Side-chain changes in a minibinder against a DUF3168 domain-containing protein

Target, a DUF3168 domain-containing protein from Streptomycetaceae: MAWMSTVPAALAALVDTFNTAPGLADVTVFDGPVATNAAPMAALTVGYGLDDDPTGVSGSTDRPGLSASPSEEAYTVTCVASVLDGGGSVPAARGRVFAIYAEVGAALAADPRLGGAVMQAQPGSVSLTQEQGNAGALVSLSFGIDVVAFTRR

Starting binder, 72 residues: GTRPFVVGVYDKDRKVLKLVEVELEVDPKTGRPKPDAEVEVEVVADEDEPLFASVLGRGLLYLVPVKIKKVQ

A model of the two together, with the target as the first chain:
Amino acid sequence: MAWMSTVPAALAALVDTFNTAPGLADVTVFDGPVATNAAPMAALTVGYGLDDDPTGVSGSTDRPGLSASPSEEAYTVTCVASVLDGGGSVPAARGRVFAIYAEVGAALAADPRLGGAVMQAQPGSVSLTQEQGNAGALVSLSFGIDVVAFTRR
Amino acid sequence: GTRPFVVGVYDKDRKVLKLVEVELEVDPKTGRPKPDAEVEVEVVADEDEPLFASVLGRGLLYLVPVKIKKVQ
Repeated sequence: MAWMSTVPAALAALVDTFNTAPGLADVTVFDGPVATNAAPMAALTVGYGLDDDPTGVSGSTDRPGLSASPSEEAYTVTCVASVLDGGGSVPAARGRVFAIYAEVGAALAADPRLGGAVMQAQPGSVSLTQEQGNAGALVSLSFGIDVVAFTRR
Repeated sequence: GTRPFVVGVYDKDRKVLKLVEVELEVDPKTGRPKPDAEVEVEVVADEDEPLFASVLGRGLLYLVPVKIKKVQ
């Protein structure tokens, strides 16, 4: 019997969901740490964390009760929304970052099963970093998308 | 060590005027550009045209000073 983790399908569905969300049209979505010939002012990574913790997906090994079963997966997909404000306004960059996060939440609320790829996907914990320098203001929001799904036997 | 980043230069309407890949020295522990990193990029633009830059590596944006040298 060959069985497959739901993670690859969940990542693909998240990227597709965010690429088709009208409220994210001016945000460049990255499928993990892919190299690309683009340098946007607003970016959203799926399945890739910040430099000091680049973990993109961390799975739960927890099973209810005392027995092991490969039928359930619970994991968190790490995303990073980041905005650069060339004028150096931290409040402006922060506002855009949280607007991006709100659009992510709206897209997941509209399709919490990601077209059937998972049982549920919802936003989880967040971590905000803000910095300002001569090059502008950069605000990054690292957040999780908590997923519950079942593997095929 | 170094790794590649992409530098973009934009006008006020967010139109891309130039994209260039550069190698920047990074902190080996974090992979972030070193604090003294900077980049120079040449673009065709009027002297008084306000331009903006971004620096990206592996999907993440970074604050790196970009000196934009306007030509013609």

The site on the target consists mostly of strands and loops. It includes the loop from Val34 to Met41, a hydrophobic patch formed by Tyr48, Leu50 and Val80, a hairpin from Glu131 to Leu138, and the acidic Asp51. All structures and binding effects here are predictions from modelled interfaces, not measurements. Each variant is made from the best design so far, called the template, and is compared with it. Mutations always refer to the binder.

The first variant combines p.Arg14Tyr, p.Leu56Ile and p.Tyr62Lys, and the predicted change in binding is a large decrease. In the template, Leu56 rests on target Phe30, Ala39 and Pro40, Tyr62 hydrogen-bonds to target Asp51, and Arg14 lies near the like-charged target Arg96. Removing that repulsion and offering Asp51 a lysine look reasonable, but the variant has no reliable pose, so its contacts cannot be read.

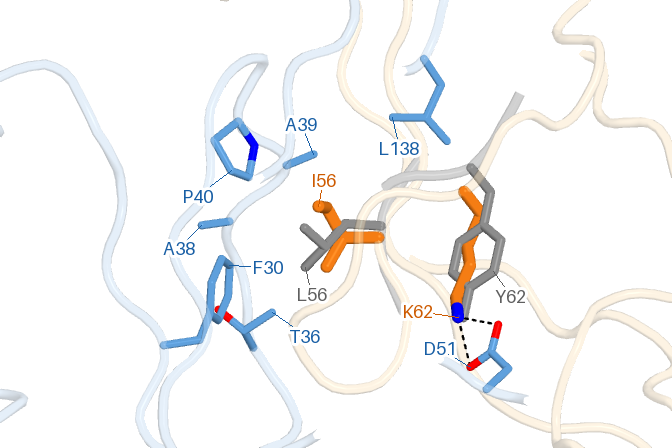
The p.Leu56Ile and p.Tyr62Lys sites near target Phe30, Pro40 and Asp51, with old side chains gray, new ones orange and target residues blue. Only one of the repeated predictions is pictured each time, with dashes for its possible hydrogen bonds; the text follows the consensus of the predictions, so the two can differ.

When p.Leu56Tyr is introduced alone, predicted binding declines. The tyrosine keeps leucine's contacts with target Phe30, Ala39 and Pro40 and adds a hydrogen bond to the backbone of Val34. Binder Gly59 also gains a backbone hydrogen bond to target Thr45. These contacts do not explain the decline, and they show that extra hydrogen bonds need not improve a design.

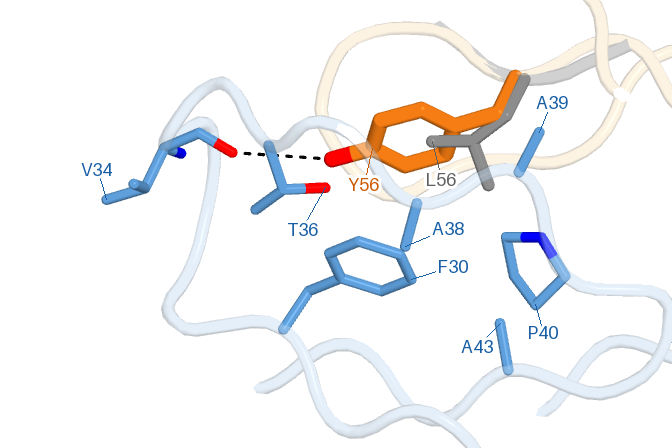
The p.Leu56Tyr mutation among target Phe30, Val34, Ala39 and Pro40.

Together, p.Val6Trp, p.Leu19Gln and p.Leu63Trp are predicted to reduce affinity. Binder Val6 and Leu19 normally cover the target loop around Ala38, while Leu63 nestles against the hairpin. Two bulky rings and a polar amide may fit these surfaces poorly, although the new pose is too uncertain to tell.

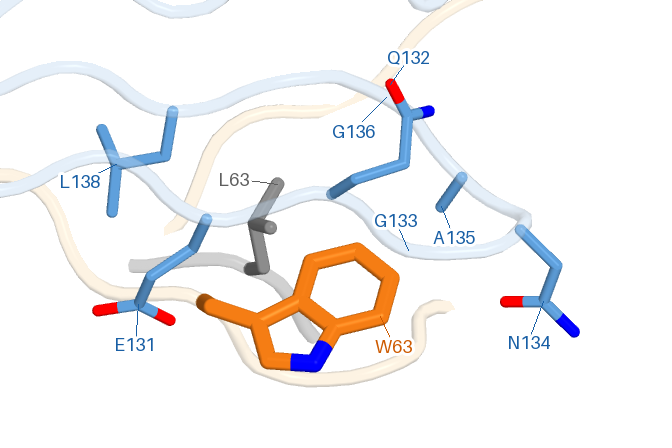
The p.Leu63Trp mutation beside the target hairpin from Glu131 to Leu138.

A variant carrying p.Arg32His, p.Leu56Met and p.Gly59Tyr is expected to associate far less readily than the template. Binder Arg32 forms salt bridges with target Asp51 and Glu131, which a shorter, mostly neutral histidine is unlikely to keep. Gly59 grazes target Phe30, Ala43 and Thr45, where a ring may lack room. With no dependable pose, these remain inferences, and the effect of Met56 is unknown.

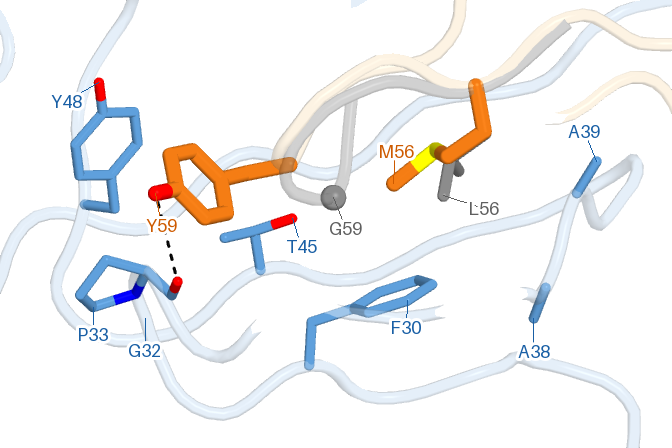
The p.Leu56Met and p.Gly59Tyr sites near target Phe30, Ala39, Thr45 and Tyr48.

For p.Arg32Asn with p.Leu60Val, the computed result is a large decrease in binding. Asparagine removes the charge facing the two target acids, and valine shortens the side chain lying on target Tyr48, Leu50 and Val80. Either loss could matter, and the complex is not modelled with confidence.

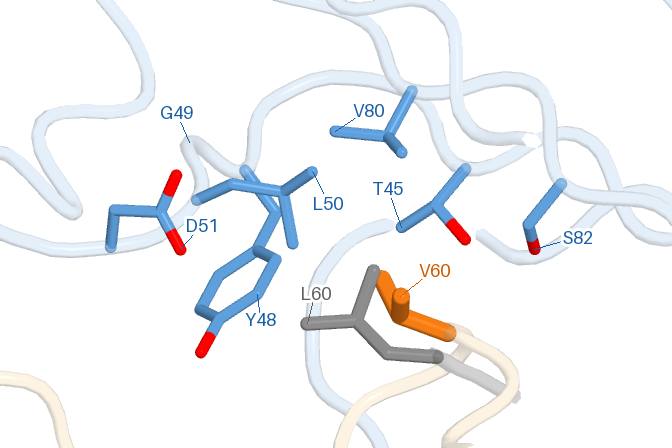
The p.Leu60Val mutation beside target Tyr48, Leu50 and Val80.

When p.Leu60Phe and p.Leu61Phe enter the template, predicted binding falls steeply. Binder Leu60 occupies the hydrophobic patch, and Leu61 lies against target Met41, Ser82 and Val83. Phenylalanine preserves their nonpolar character, so size or shape is the likelier problem, though no reliable pose confirms this.

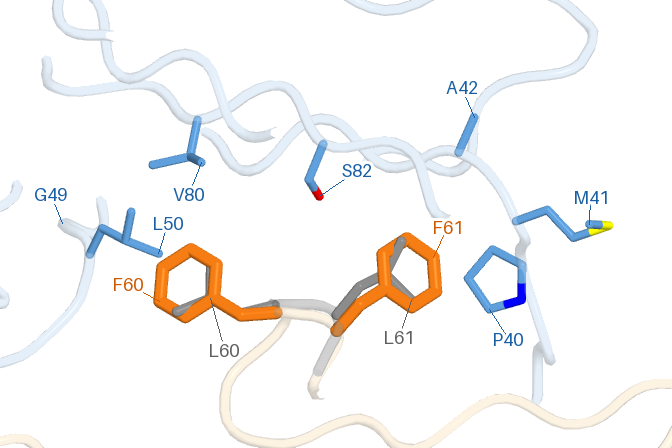
The p.Leu60Phe and p.Leu61Phe sites near target Met41, Leu50, Val80 and Ser82.

The combination of p.Leu56Phe, p.Arg58His and p.Leu63Ala is predicted to reduce affinity greatly. It puts a ring against target Phe30, replaces an arginine that touches target Pro33 and hydrogen-bonds to Tyr48, and trims the leucine on the hairpin to a methyl group. Lost packing is a plausible cause, but the pose is unresolved.

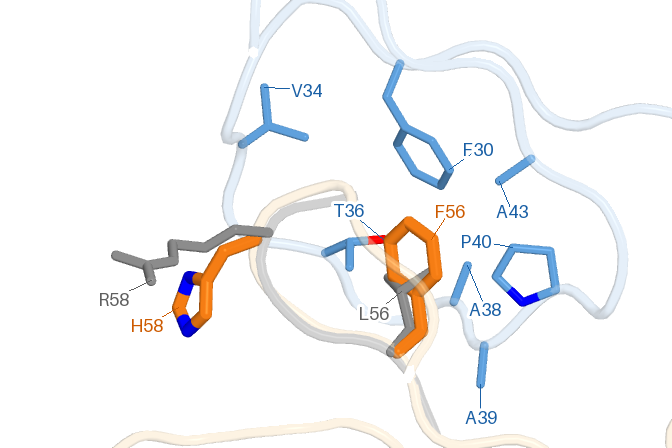
The p.Leu56Phe and p.Arg58His sites, with target Phe30, Val34, Ala39 and Pro40.

With p.Val7Glu, p.Leu19Phe and p.Arg32Asn, the binder is expected to associate much less readily, again without a trustworthy pose. A charge replaces a valine that only brushes target Ala39, and a ring replaces the leucine on target Asn37 and Ala38. Binder Arg32 is also lost. Every variant lacking it has fared badly, but always with other mutations present.

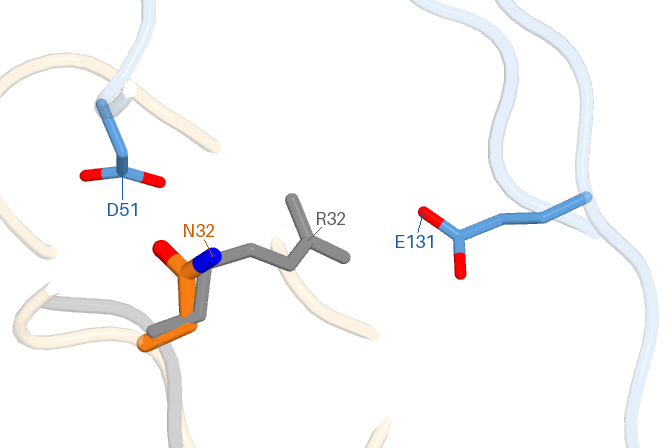
The p.Arg32Asn mutation near target Asp51 and Glu131, with the variant laid onto the template's pose.

For p.Ser54Thr, p.Leu56Tyr and p.Pro65Asn together, the predicted change in binding is an increase. Thr54 keeps serine's hydrogen bonds to the backbone of target Ala39 and Pro40, and with its extra methyl group it now packs against both, as well as Met41 and Leu84. Tyr56 lies on target Phe30, Thr36, Ala38 and Ala39 and bonds to the Val34 backbone. Asn65 only skims target Asn134 and Ala135. Elsewhere, binder Gly59 gains its bond to target Thr45, Leu61 shifts from target Met41 to Pro40, and Arg3 loses a salt bridge to target Asp51.

Since Tyr56 alone was unfavorable, the gain seems to depend on its companions. Threonine's added packing is an attractive explanation, but it is not tested separately. All three mutations are carried into the new template.

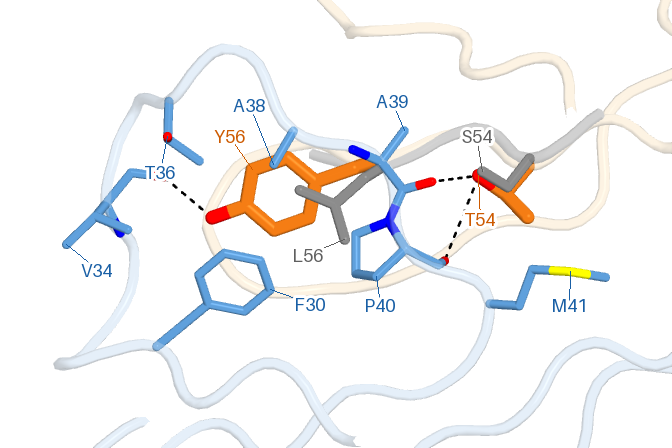
The p.Ser54Thr and p.Leu56Tyr sites along target Phe30, Val34 and Ala38 to Met41.

When p.Arg14Val and p.Tyr62Asn are introduced, predicted binding declines sharply. In this template, binder Arg14 forms a salt bridge with target Asp26, and Tyr62 still packs against and hydrogen-bonds to target Asp51. Valine cannot form the first interaction and asparagine may be too short for the second, but the variant's placement is uncertain.

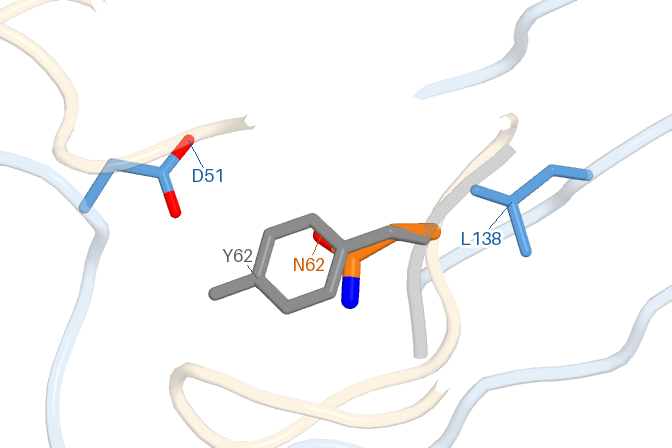
The p.Tyr62Asn mutation near target Asp51 and Leu138.

The p.Asn65Met substitution is predicted to reduce affinity. Methionine packs against target Asn134, which asparagine only skimmed, and binder Phe52 gains contact with target Met41. The added contacts do not account for the result. One possibility is that a polar side chain better suits this edge of the interface.

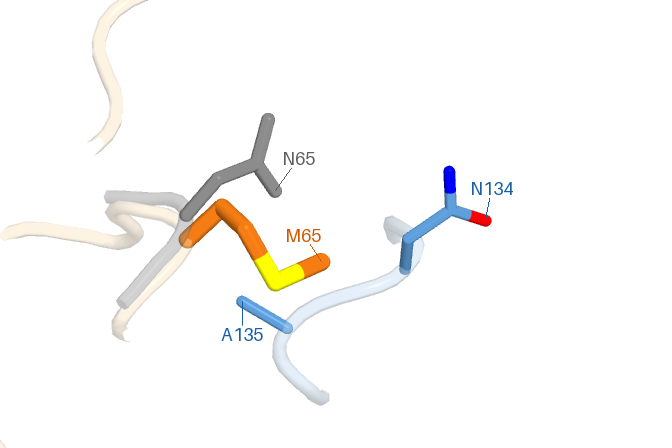
The p.Asn65Met mutation beside target Asn134 and Ala135.

The p.Phe52His variant is expected to associate more readily than the template. Histidine keeps phenylalanine's packing against target Gly86 and adds a hydrogen bond to its backbone. Glycine leaves its backbone accessible, which probably suits a smaller, polar ring. This isolated mutation is carried forward.

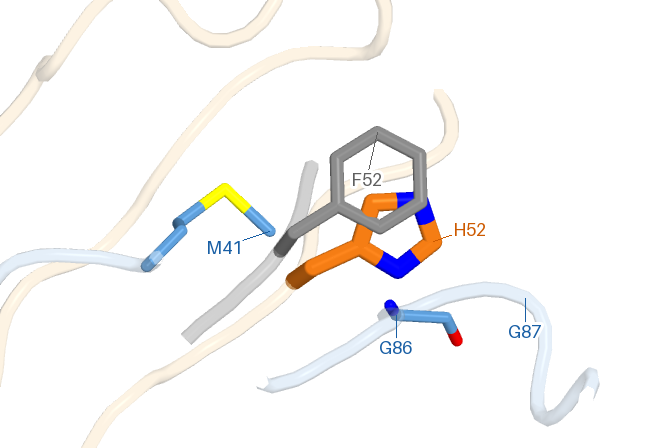
The p.Phe52His mutation near target Met41, Gly86 and Gly87.

For p.Val16Leu with p.Pro50Glu, the computed change in binding is an increase. Both positions lie in binder loops, and neither touches the target consistently before or after. Binder His52 even loses its hydrogen bond to target Gly86, and Tyr10 loses its packing on target Ala39. The contacts do not explain the gain, which may arise within the binder itself. Both mutations join the template.

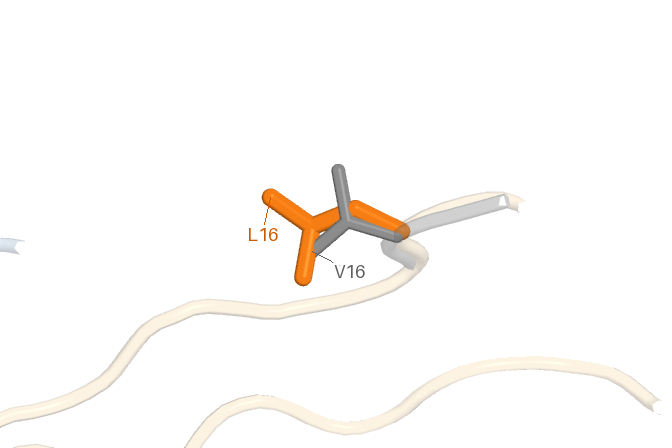
The p.Val16Leu mutation, with no target residue close enough to be drawn.

When p.Thr54Leu is introduced, predicted binding drops greatly and no reliable pose remains. Threonine hydrogen-bonds to the backbone of target Ala39 while fitting among Ala39, Pro40, Met41 and Leu84. Leucine is larger and has no hydroxyl. Since serine also made the bond, the position appears to call for a small hydroxyl-bearing side chain.

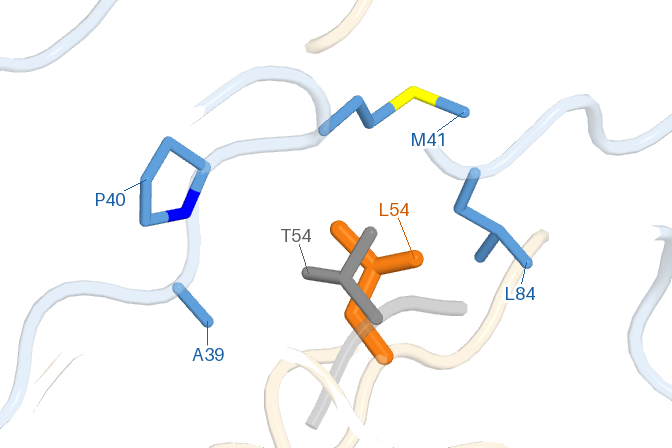
The p.Thr54Leu mutation among target Ala39, Pro40, Met41 and Leu84.

The pair p.Tyr10Phe and p.Arg58Lys is predicted to lower affinity. Phe10 still packs on target Met41 and adds Pro40, but it lacks tyrosine's hydrogen bond to the Ala39 backbone. Lys58 packs on target Pro33, which arginine only grazed in this template. The missing hydroxyl is the more evident loss, although the two effects cannot be separated.

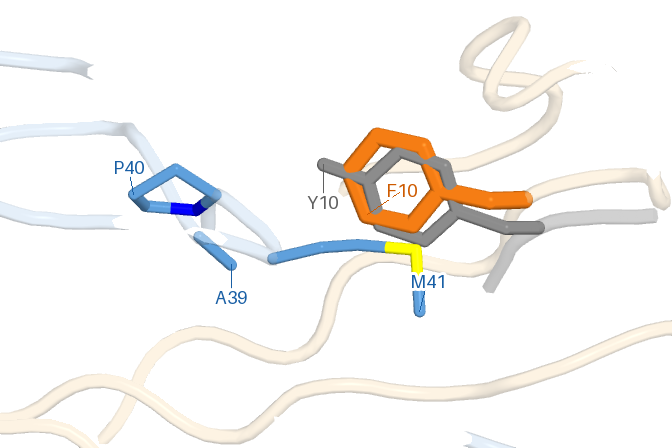
The p.Tyr10Phe mutation beside target Ala39, Pro40 and Met41.

A variant with p.Arg14Gly and p.Leu61Pro is expected to associate far less readily. Binder Arg14 now rests on target Met41, and Leu61 contacts target Pro40, Ala43, Ser82 and Leu138. Glycine removes the first side chain, while proline shortens the second and may distort its strand. The model offers no firm pose to check this against.

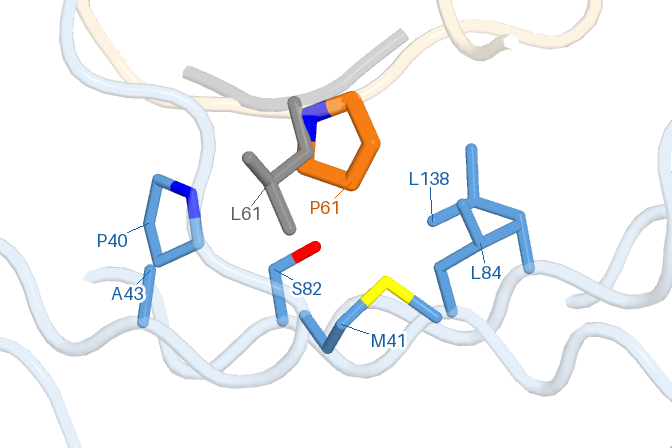
The p.Leu61Pro mutation among target Pro40, Ala43, Ser82 and Leu138.

For p.Leu19Phe with p.Tyr62Arg, the predicted change is a large decrease in binding, with an uncertain pose. Binder Leu19 covers target Asn37 to Ala39, where a rigid ring may fit poorly. Tyr62 by now makes only glancing contact with target Leu84 and Leu138, so lost target contacts would hardly explain any cost of replacing it.

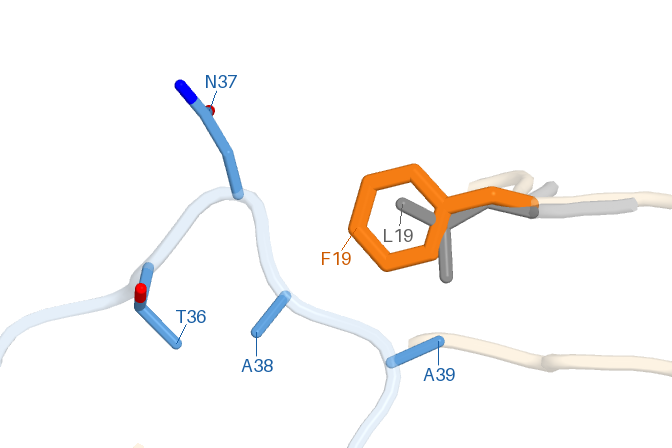
The p.Leu19Phe mutation beside target Thr36 to Ala39.

When p.Leu19Phe is introduced with p.Leu63Ser, predicted binding declines steeply and the pose is again unreliable. Serine is probably too small and polar to replace leucine against target Glu131, Gln132, Ala135, Gly136 and Leu138. However, every variant containing Phe19 has fared badly, so either mutation could be responsible.

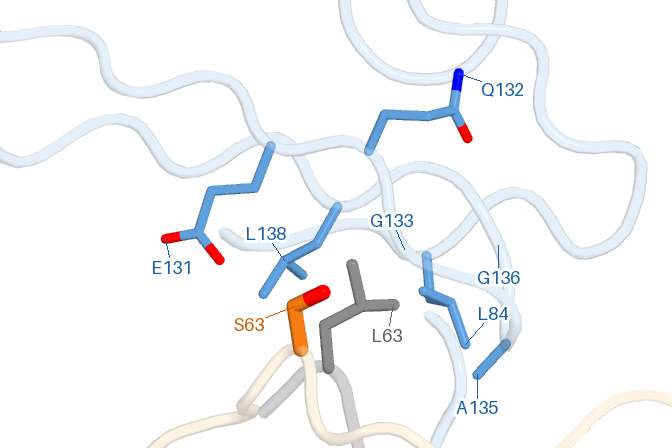
The p.Leu63Ser mutation beside target Glu131, Gln132, Ala135, Gly136 and Leu138.

The best design overall carries p.Val16Leu, p.Pro50Glu, p.Phe52His, p.Ser54Thr, p.Leu56Tyr and p.Pro65Asn. It is predicted to bind far better than the starting design, and its interface is modelled with confidence.

Final binder: GTRPFVVGVYDKDRKLLKLVEVELEVDPKTGRPKPDAEVEVEVVADEDEELHATVYGRGLLYLVNVKIKKVQ

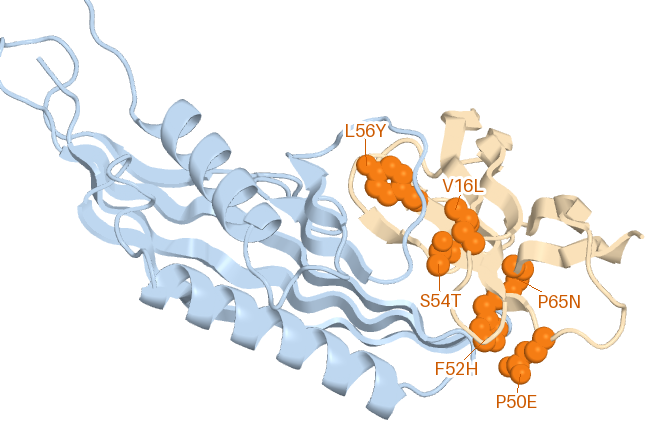
The whole final complex, with the target pale blue, the binder pale orange and side chains that differ from the start as orange spheres.

The predictions favor a binder that grips the target's Val34 to Met41 loop through backbone hydrogen bonds and close packing. Binder Thr54 and Tyr10 supply hydroxyls to target Ala39, while Val6 and Leu19 cover Asn37 to Ala39. Tyr56 reaches target Val34, but is favored only in the company of Thr54 and Asn65. At binder position 52, histidine is preferred to phenylalanine against target Gly86.

Across the rest of the site, the models favor leucines at binder positions 60, 61 and 63, glycine at 59 beside target Thr45, and arginine at 32 facing target Asp51 and Glu131. They also favor keeping binder Arg14 and Tyr62. These preferences are less certain because they rest on combined mutations. The clearest changes to avoid are leucine at 54 and methionine at 65, and the predictions also caution against exchanging the interface leucines at 19, 60, 61 and 63 for aromatic, polar or smaller residues.